Biochemist: What is the starting design, and how does it sit on its target?

The target is a DUF5615 family PIN-like protein from Bacteroidota, or possibly one domain of it: MKILFDQNISFRLVNRVKDIFPLAHQVREVGIENFSDREIWLYAQKENYIIVTFDSDFYDFSVIWGQPPKIILIKSFNQTSDNIEGLLRKHLKTIHAFSEDEELACLEIIDRASKK

The binder is an antibody Fv, with heavy (HC) and light (LC) variable domains: VH: DVQLQESGPSLVKPSQTLSLTCSVTGDSITSRDWSWIRKFPGNRLEYMGYVDKFGTAYYNPSLKSRISITRDTSKNQYYLDLNSVTTEDTATYYCANDPEDYWGQGTLVTVSA VL: DIVLTQSPATLSVTPGNSVSLSCRASQSVYYELHWYQQKSHESPRLLIKAASYRESGIPSRFSGSGSGTDFTLSINSVETEDFGMYFCQQSLDAISTFGGGTKLEIK

Backbone model:
Amino acid sequence: MKILFDQNISFRLVNRVKDIFPLAHQVREVGIENFSDREIWLYAQKENYIIVTFDSDFYDFSVIWGQPPKIILIKSFNQTSDNIEGLLRKHLKTIHAFSEDEELACLEIIDRASKK
Amino acid sequence: DVQLQESGPSLVKPSQTLSLTCSVTGDSITSRDWSWIRKFPGNRLEYMGYVDKFGTAYYNPSLKSRISITRDTSKNQYYLDLNSVTTEDTATYYCANDPEDYWGQGTLVTVSA
Amino acid sequence: DIVLTQSPATLSVTPGNSVSLSCRASQSVYYELHWYQQKSHESPRLLIKAASYRESGIPSRFSGSGSGTDFTLSINSVETEDFGMYFCQQSLDAISTFGGGTKLEIK
Repeated sequence: MKILFDQNISFRLVNRVKDIFPLAHQVREVGIENFSDREIWLYAQKENYIIVTFDSDFYDFSVIWGQPPKIILIKSFNQTSDNIEGLLRKHLKTIHAFSEDEELACLEIIDRASKK
Repeated sequence: DVQLQESGPSLVKPSQTLSLTCSVTGDSITSRDWSWIRKFPGNRLEYMGYVDKFGTAYYNPSLKSRISITRDTSKNQYYLDLNSVTTEDTATYYCANDPEDYWGQGTLVTVSA
Repeated sequence: DIVLTQSPATLSVTPGNSVSLSCRASQSVYYELHWYQQKSHESPRLLIKAASYRESGIPSRFSGSGSGTDFTLSINSVETEDFGMYFCQQSLDAISTFGGGTKLEIK
């Protein structure tokens, strides 16, 4: 599957997860960092990306316009690259199942409440 | 406890290659990303590059083809090579697992004729 | 390159008073901004990661705030062991950049 990470997700995270997402790119890597959220959404549709983001605006797009593209929305208070890598790895089977689902447009990954 | 220790020469002549070793104990170098950072006289920090846990290196564009970061997983060490040094490369060199809070003690390298 | 500008360059303070240190980025780094302390002859020490998350073992008098381009490190009731250099670092890019530092010194 092809993952497109939103521009607020660090390249360090993108590089760390290339073993599980070898086709992953970040918005700035493909040169669309100056696109609106809608333009990024349309690019992902055309290029067959799944968007990974913290931004609920992409969730709103999935409600209005459906898939493609599929949206993975991460909800976490701790947005450090280490924590987000851990969330993606923990839910990897669910992400793969979601990528093959013909009806679901959005997957929400919610970080378990934990005190640091 | 993860510990990092820089080793190598403290004096290097201009045009030569600066070579440093970072020895890591308390963790495998295949489980983390490992960086080289230097501090110039005047307290300016420069991120030189890192080698990721898969062995891929990423370099500061300002150092371009002069820099190489490699590792030896059997020795649990990673290395900095900086080619064609000048006096402007005089700095304290740190190995680190940033942004984690594991840094070596730093080693001053002077580039002088 | 994302340039980080720290101000002031030097900040003189009497122990017990509170201070704020500024870091401005030339473009948004969202929350990928970290704060380090470095005392003379020591290695940098991570204080705050991701703008506001205090590292384990860091005193509660240290706090971080901000997002995007404007970030602040606050030290409430400065203690004598707090004097030294403070650096911000962005890690949005694979290759980080550091600010020029703020020297915190005794008044």

Structural biologist: All structures and outcomes here are computed, so even a plausible effect on binding remains an unmeasured prediction. Numbering runs sequentially along each chain, and residues without HC or LC belong to the target.

The HC faces a largely basic helix. HC D98 forms a salt bridge with R12, as HC D33 does with R16, while HC F54 lies against R16, K18 and D19. The LC covers the loops around N8 and N78, and LC S96 hydrogen-bonds to R12.

Biochemist: What happens with HC T56D in CDR-H2 and LC Y30G in CDR-L1?

Structural biologist: Predicted affinity increases greatly, and this becomes the running best. HC T56 has no lasting contact, whereas aspartate forms a salt bridge with K18. LC Y30 rests against Q7 and N8, while glycine only grazes N8. The new charge pair is a plausible cause, though the mutations are not tested separately.

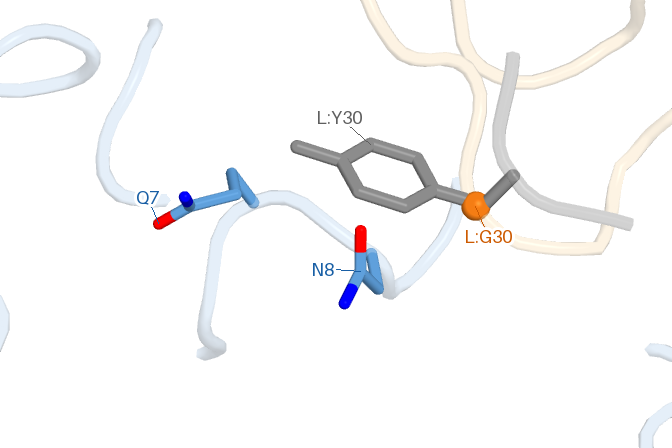
LC Y30G beside Q7 and N8, with the old side chain gray, the new one orange and target residues blue. These views use one predicted model apiece and draw its polar contacts as dashes; the text goes by what most predictions agree on, which may be fewer bonds.

Biochemist: What about LC Y31L with LC S96I in CDR-L3?

Structural biologist: The pair is predicted to be very damaging and is dropped. Leucine keeps the tyrosine's contact with Q79, but isoleucine cannot make the serine's hydrogen bond to R12. HC Y47 also stops packing against R12, and LC A94 loses its backbone bond to it, suggesting a disturbed arginine pocket.

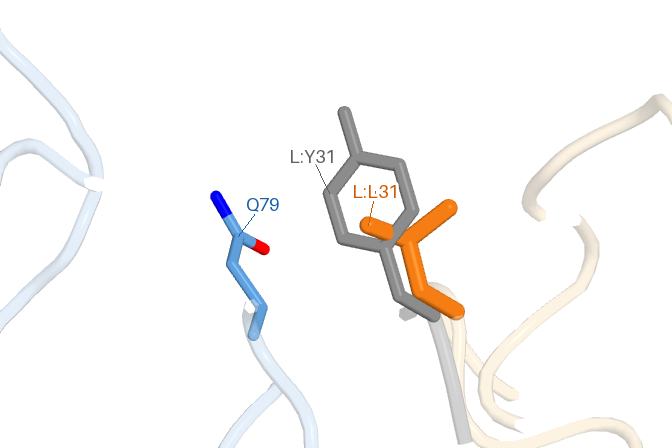
LC Y31L beside Q79.

Biochemist: And HC K53S with LC S96E?

Structural biologist: This comes out far behind in the prediction. HC K53 normally pairs with E85, despite the like charge of R89 nearby, and serine cannot form that salt bridge. Glutamate might seem to suit R12, but the variant has no reliable placement, so its contacts are unknown.

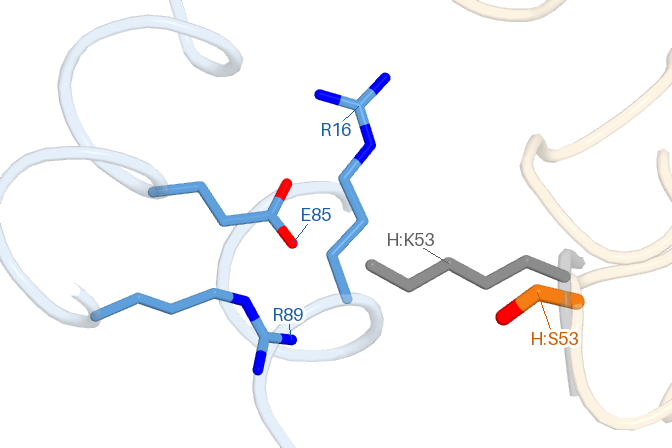
HC K53S near R16, E85 and R89, with the variant laid onto the earlier design's pose.

Biochemist: How do HC F54M and LC S96G fare?

Structural biologist: The modelled interaction gets much weaker. The mutations remove the aromatic ring lying along the helix and the hydroxyl that bonds to R12. Either loss could matter, but the pose is too uncertain to tell.

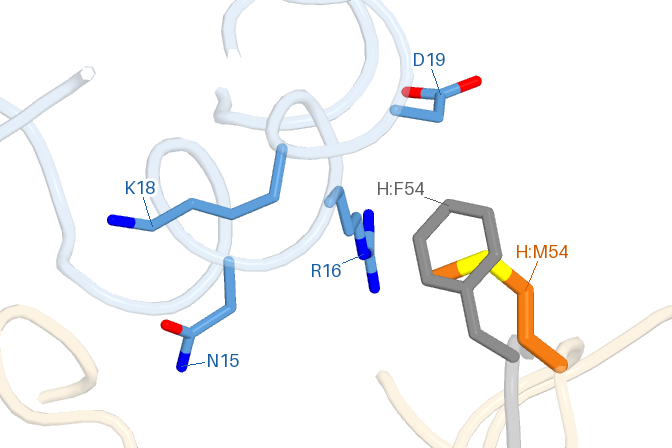
HC F54M beside N15, R16, K18 and D19.

Biochemist: Suppose the round combines HC Y58F, HC P99T, LC E32M and LC Y53W.

Structural biologist: Predicted affinity decreases sharply, again without a dependable pose. In the running best, HC Y58 hydrogen-bonds to K18 and LC E32 to S81, which the replacement side chains are ill suited to do. HC P99 only brushes R16, and LC Y53 touches N78. No single culprit can be picked out.

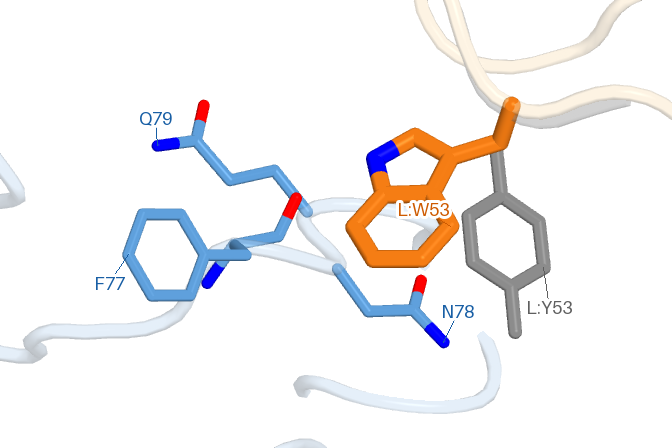
LC Y53W near F77, N78 and Q79, with the variant laid onto the earlier design's pose.

Biochemist: What of LC A50I in CDR-L2, paired with LC S96I?

Structural biologist: They are predicted to be harmful, so the running best stays. LC I50 reaches N78 and Q79 as well as the alanine's partner, T80. However, LC I96 makes no lasting contact, and HC Y47 again stops packing against R12. The extra surface apparently does not compensate.

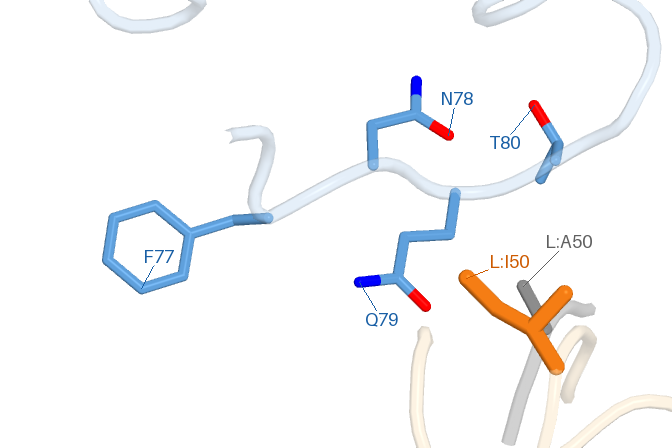
LC A50I beside F77, N78, Q79 and T80.

Biochemist: Take HC Y50F, HC P99T, HC E100H and LC S96P together.

Structural biologist: That set comes out behind in the prediction. HC F50 leans on R12 but lacks the hydroxyl that bonded to N15, and LC P96 cannot hydrogen-bond to R12. In CDR-H3, HC T99 skims R16 and D82, while HC position 100 stays out of contact. The lost hydroxyls may outweigh a new salt bridge from HC R32 to D82.

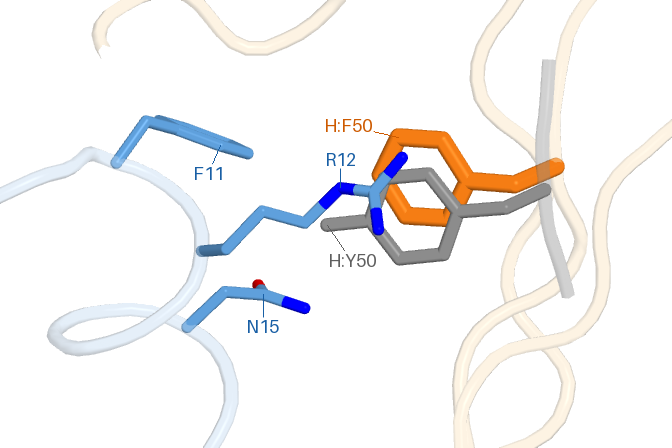
HC Y50F beside F11, R12 and N15.

Biochemist: What do HC D33F and HC F54L do?

Structural biologist: They are predicted to be severely damaging. HC F33 touches N15 and R16 but gives up the salt bridge, and HC L54 loses the phenylalanine's hold on the helix. K18 also loses its bonds to HC D52, HC D56 and HC Y58, so the disruption seems to spread through CDR-H2.

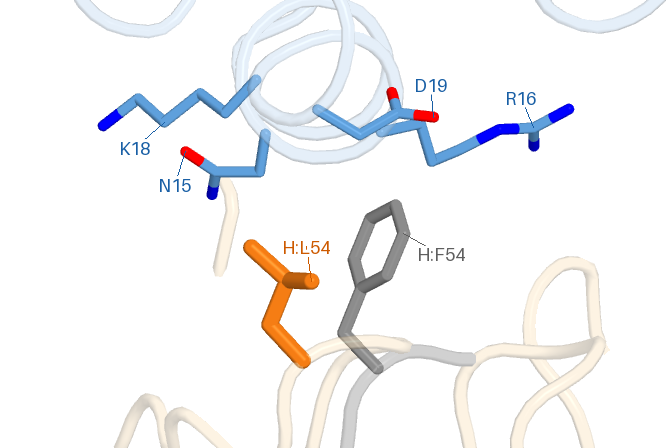
HC F54L near N15, R16, K18 and D19.

Biochemist: How about LC Q27N and LC L92S?

Structural biologist: The modelled interaction gets weaker. The shorter LC N27 loses a faint contact with R28. LC S92 keeps the backbone-to-backbone hydrogen bond with F11, but loses the leucine's packing against N8 and the backbone bond to S10. Serine may be too small to seat this loop.

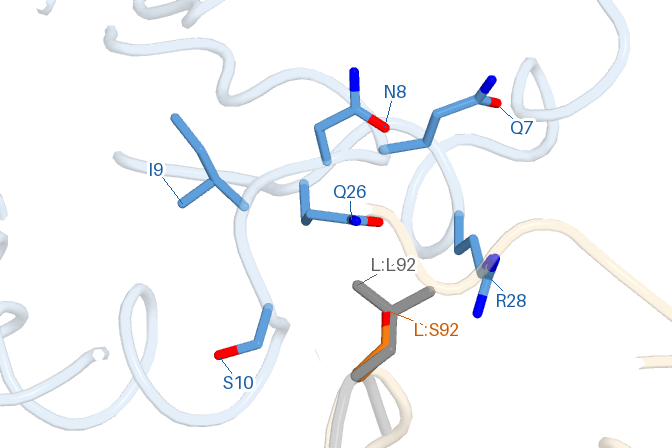
LC L92S near Q7, N8, I9, S10, Q26 and R28.

Biochemist: And LC A50H with LC A94E?

Structural biologist: Predicted affinity decreases, and neither is kept. Histidine touches T80 as alanine does. LC E94 gains contact with F11 and a hydrogen bond to N15, but its backbone bond to R12 goes, along with the packing of HC Y47 there. That looks like a poor exchange.

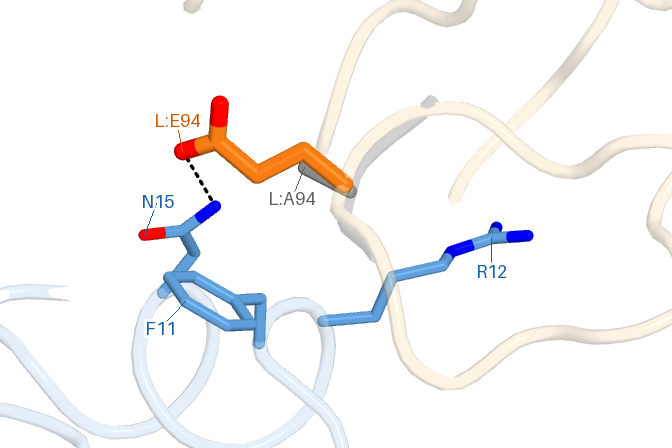
LC A94E beside F11, R12 and N15.

Biochemist: What happens with LC Y31E and LC E32N in CDR-L1?

Structural biologist: They are predicted to be advantageous and join the running best. LC E31 keeps the contact with Q79, which LC A50 now touches too. LC N32 trades the glutamate's contacts with S10 and S81 for a hydrogen bond to the backbone of N8. A short, neutral amide may suit that loop better, though the credit belongs to the pair.

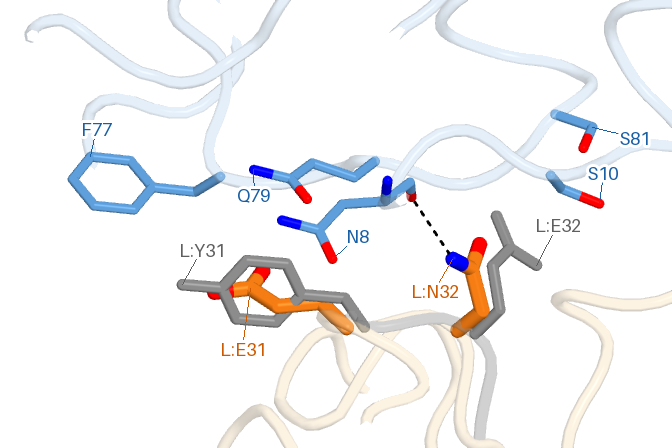
LC E32N and LC Y31E near N8, S10, F77, Q79 and S81.

Biochemist: Consider LC E31D, LC N32E, LC S91L and LC L92Y.

Structural biologist: The modelled interaction gets far weaker. LC Y92 spreads across Q7, S10, F11 and R28 and hydrogen-bonds to Q26. Yet LC D31 hardly reaches Q79, LC E32 exchanges N8 for S10 and S81, and LC L91 loses the backbone bond to S10. The HC D33 salt bridge to R16 also breaks, so the bulkier CDR-L3 may shift the fit.

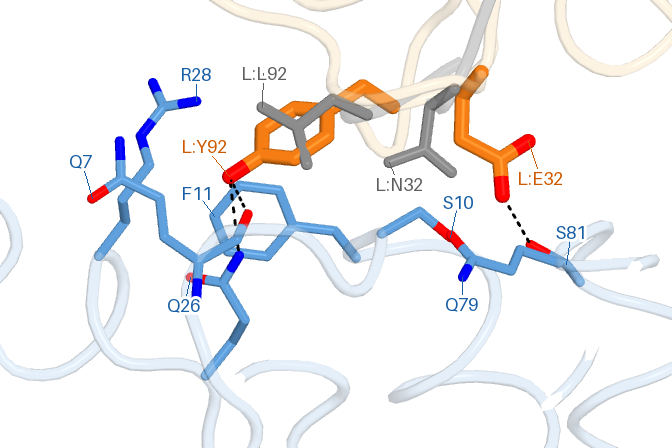
LC L92Y and LC N32E near Q7, S10, F11, Q26, R28, Q79 and S81.

Biochemist: What about LC Y53N, LC E55N, LC S91A and LC D93L?

Structural biologist: This comes out ahead in the prediction and becomes the running best. LC N53 still touches N78, LC position 55 remains out of contact, and LC A91 keeps the backbone bond to S10. LC D93, by now only brushing F11 and R12, becomes a leucine nestled against F11. That hydrophobic match may help, as may new packing of HC Y50 against R12. Notably, LC S96 loses its hydrogen bond to R12, so that bond is not indispensable.

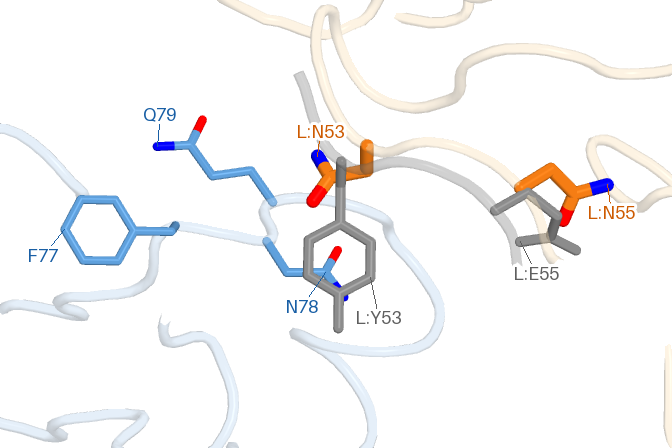
LC Y53N and LC E55N near F77, N78 and Q79.

Biochemist: How do HC Y50K and HC Y58F fare?

Structural biologist: They are predicted to be very harmful. HC K50 loses the bond to N15 and scarcely meets R12, whose charge probably repels it. HC F58 still touches N15 but cannot hydrogen-bond to K18. R12 also loses its bonds to HC Y47 and LC A94.

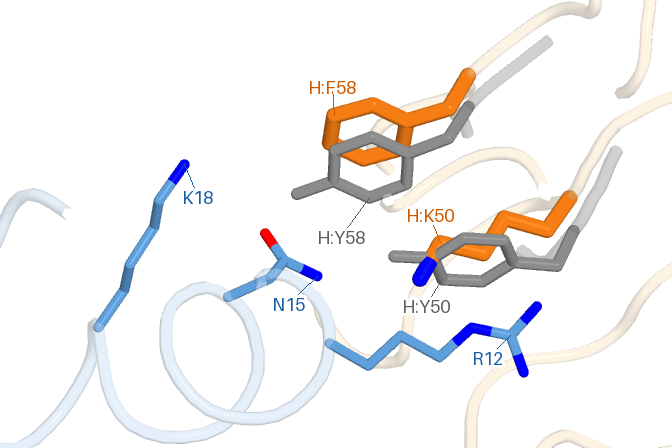
HC Y58F and HC Y50K near R12, N15 and K18.

Biochemist: And HC F54D with LC N32E?

Structural biologist: Predicted affinity decreases steeply. Despite the basic residues nearby, HC D54 finds no stable partner, and K18 again loses its bonds to CDR-H2. Aspartate lacks the ring's broad surface and may be repelled by D19. LC E32 touches S10 instead of bonding to N8.

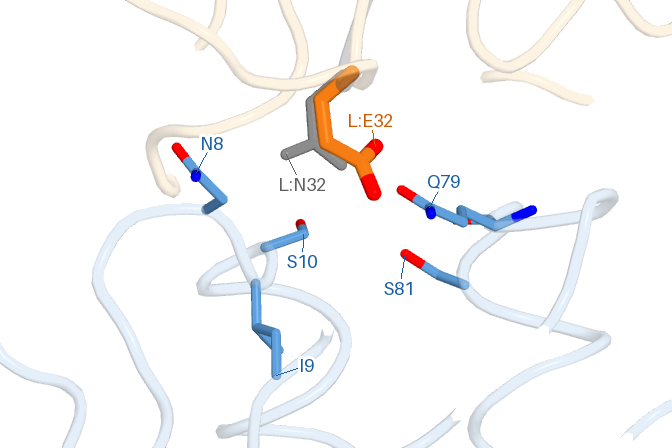
LC N32E near N8, I9, S10, Q79 and S81.

Biochemist: What of HC W34R, LC G30Y, LC E31N and LC L93I?

Structural biologist: The set comes out far behind in the prediction. LC Y30 regains Q7 and N8, and LC N31 hydrogen-bonds to Q79, but LC I93 only grazes F11 and R28, and HC Y58 switches its bond from K18 to N15. These shifts hardly explain so large a drop. HC position 34 has no lasting target contact either way, so replacing its tryptophan may disturb the antibody itself.

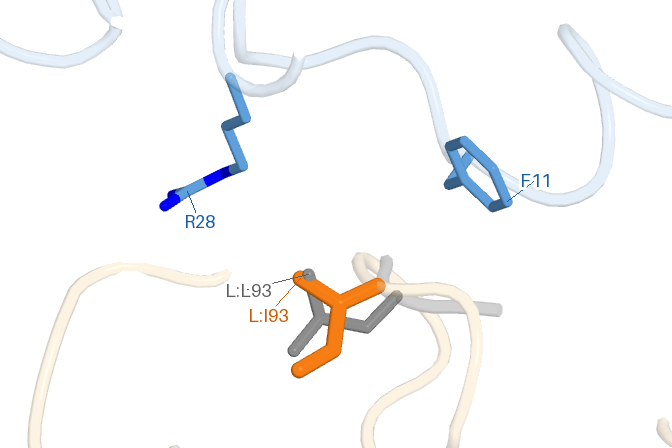
LC L93I beside F11 and R28.

Biochemist: Suppose HC F54R comes with LC K49N in the framework.

Structural biologist: The modelled interaction gets much weaker. LC N49 preserves the contact with T80. HC R54 touches only K18, giving up R16 and D19, and the salt bridges from HC D52 and HC D56 to K18 vanish. Once more, the ring's absence seems to unsettle its neighbours.

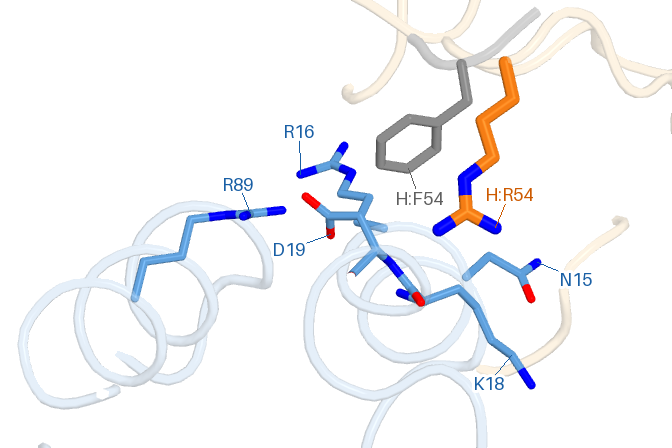
HC F54R near N15, R16, K18, D19 and R89.

Biochemist: What do LC E31D and LC L92K do?

Structural biologist: They are predicted to be highly damaging and are not kept. LC E31 normally touches Q79, and LC L92 lies against N8 and R28. Aspartate shortens the reach, and lysine could bring like charge near R28, but without a trustworthy pose this is conjecture.

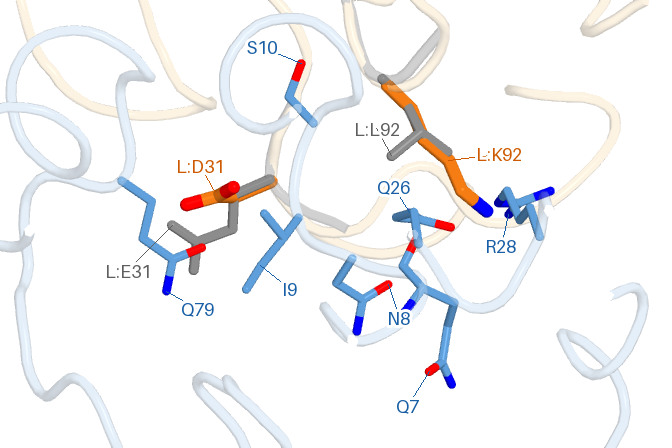
LC L92K and LC E31D near Q7, N8, I9, S10, Q26, R28 and Q79, with the variant laid onto the earlier design's pose.

Biochemist: Which design is best overall?

Structural biologist: The one carrying HC T56D with LC Y30G, Y31E, E32N, Y53N, E55N, S91A and D93L. It comes out far ahead of the start in the prediction, with a confidently modelled interface.

Its sequence is: VH: DVQLQESGPSLVKPSQTLSLTCSVTGDSITSRDWSWIRKFPGNRLEYMGYVDKFGDAYYNPSLKSRISITRDTSKNQYYLDLNSVTTEDTATYYCANDPEDYWGQGTLVTVSA VL: DIVLTQSPATLSVTPGNSVSLSCRASQSVGENLHWYQQKSHESPRLLIKAASNRNSGIPSRFSGSGSGTDFTLSINSVETEDFGMYFCQQALLAISTFGGGTKLEIK

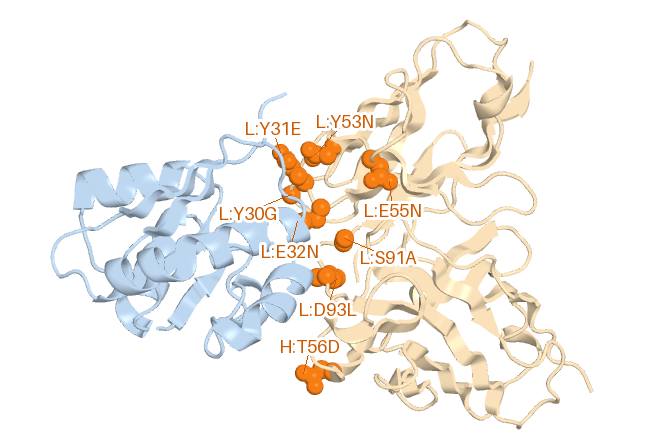
The final complex, with the target pale blue, the binder pale orange and side chains that differ from the start as orange spheres.

Biochemist: So what does this target want from a binder?

Structural biologist: The predictions favor acidic side chains facing the basic helix: HC D98 for R12, HC D33 for R16, and HC D52 and HC D56 for K18. Alongside them, they favor phenylalanine at HC 54 and tyrosines at HC 47, 50 and 58, whose hydroxyls can bond to R12, N15 and K18. HC K53 complements E85.

On the LC, they favor leucines at 92 and 93 against N8 and F11, asparagine at 32 for the N8 backbone, and small residues at 91, 94 and 96 around S10 and R12.

They argue against replacing HC F54 or LC S96, removing the CDR-H2 tyrosine hydroxyls, and putting lysine beside the target's arginines. Because mutations always come in groups, these preferences are inferences. Extra contacts repeatedly fail to raise predicted affinity when the network around R12, R16 and K18 is disturbed.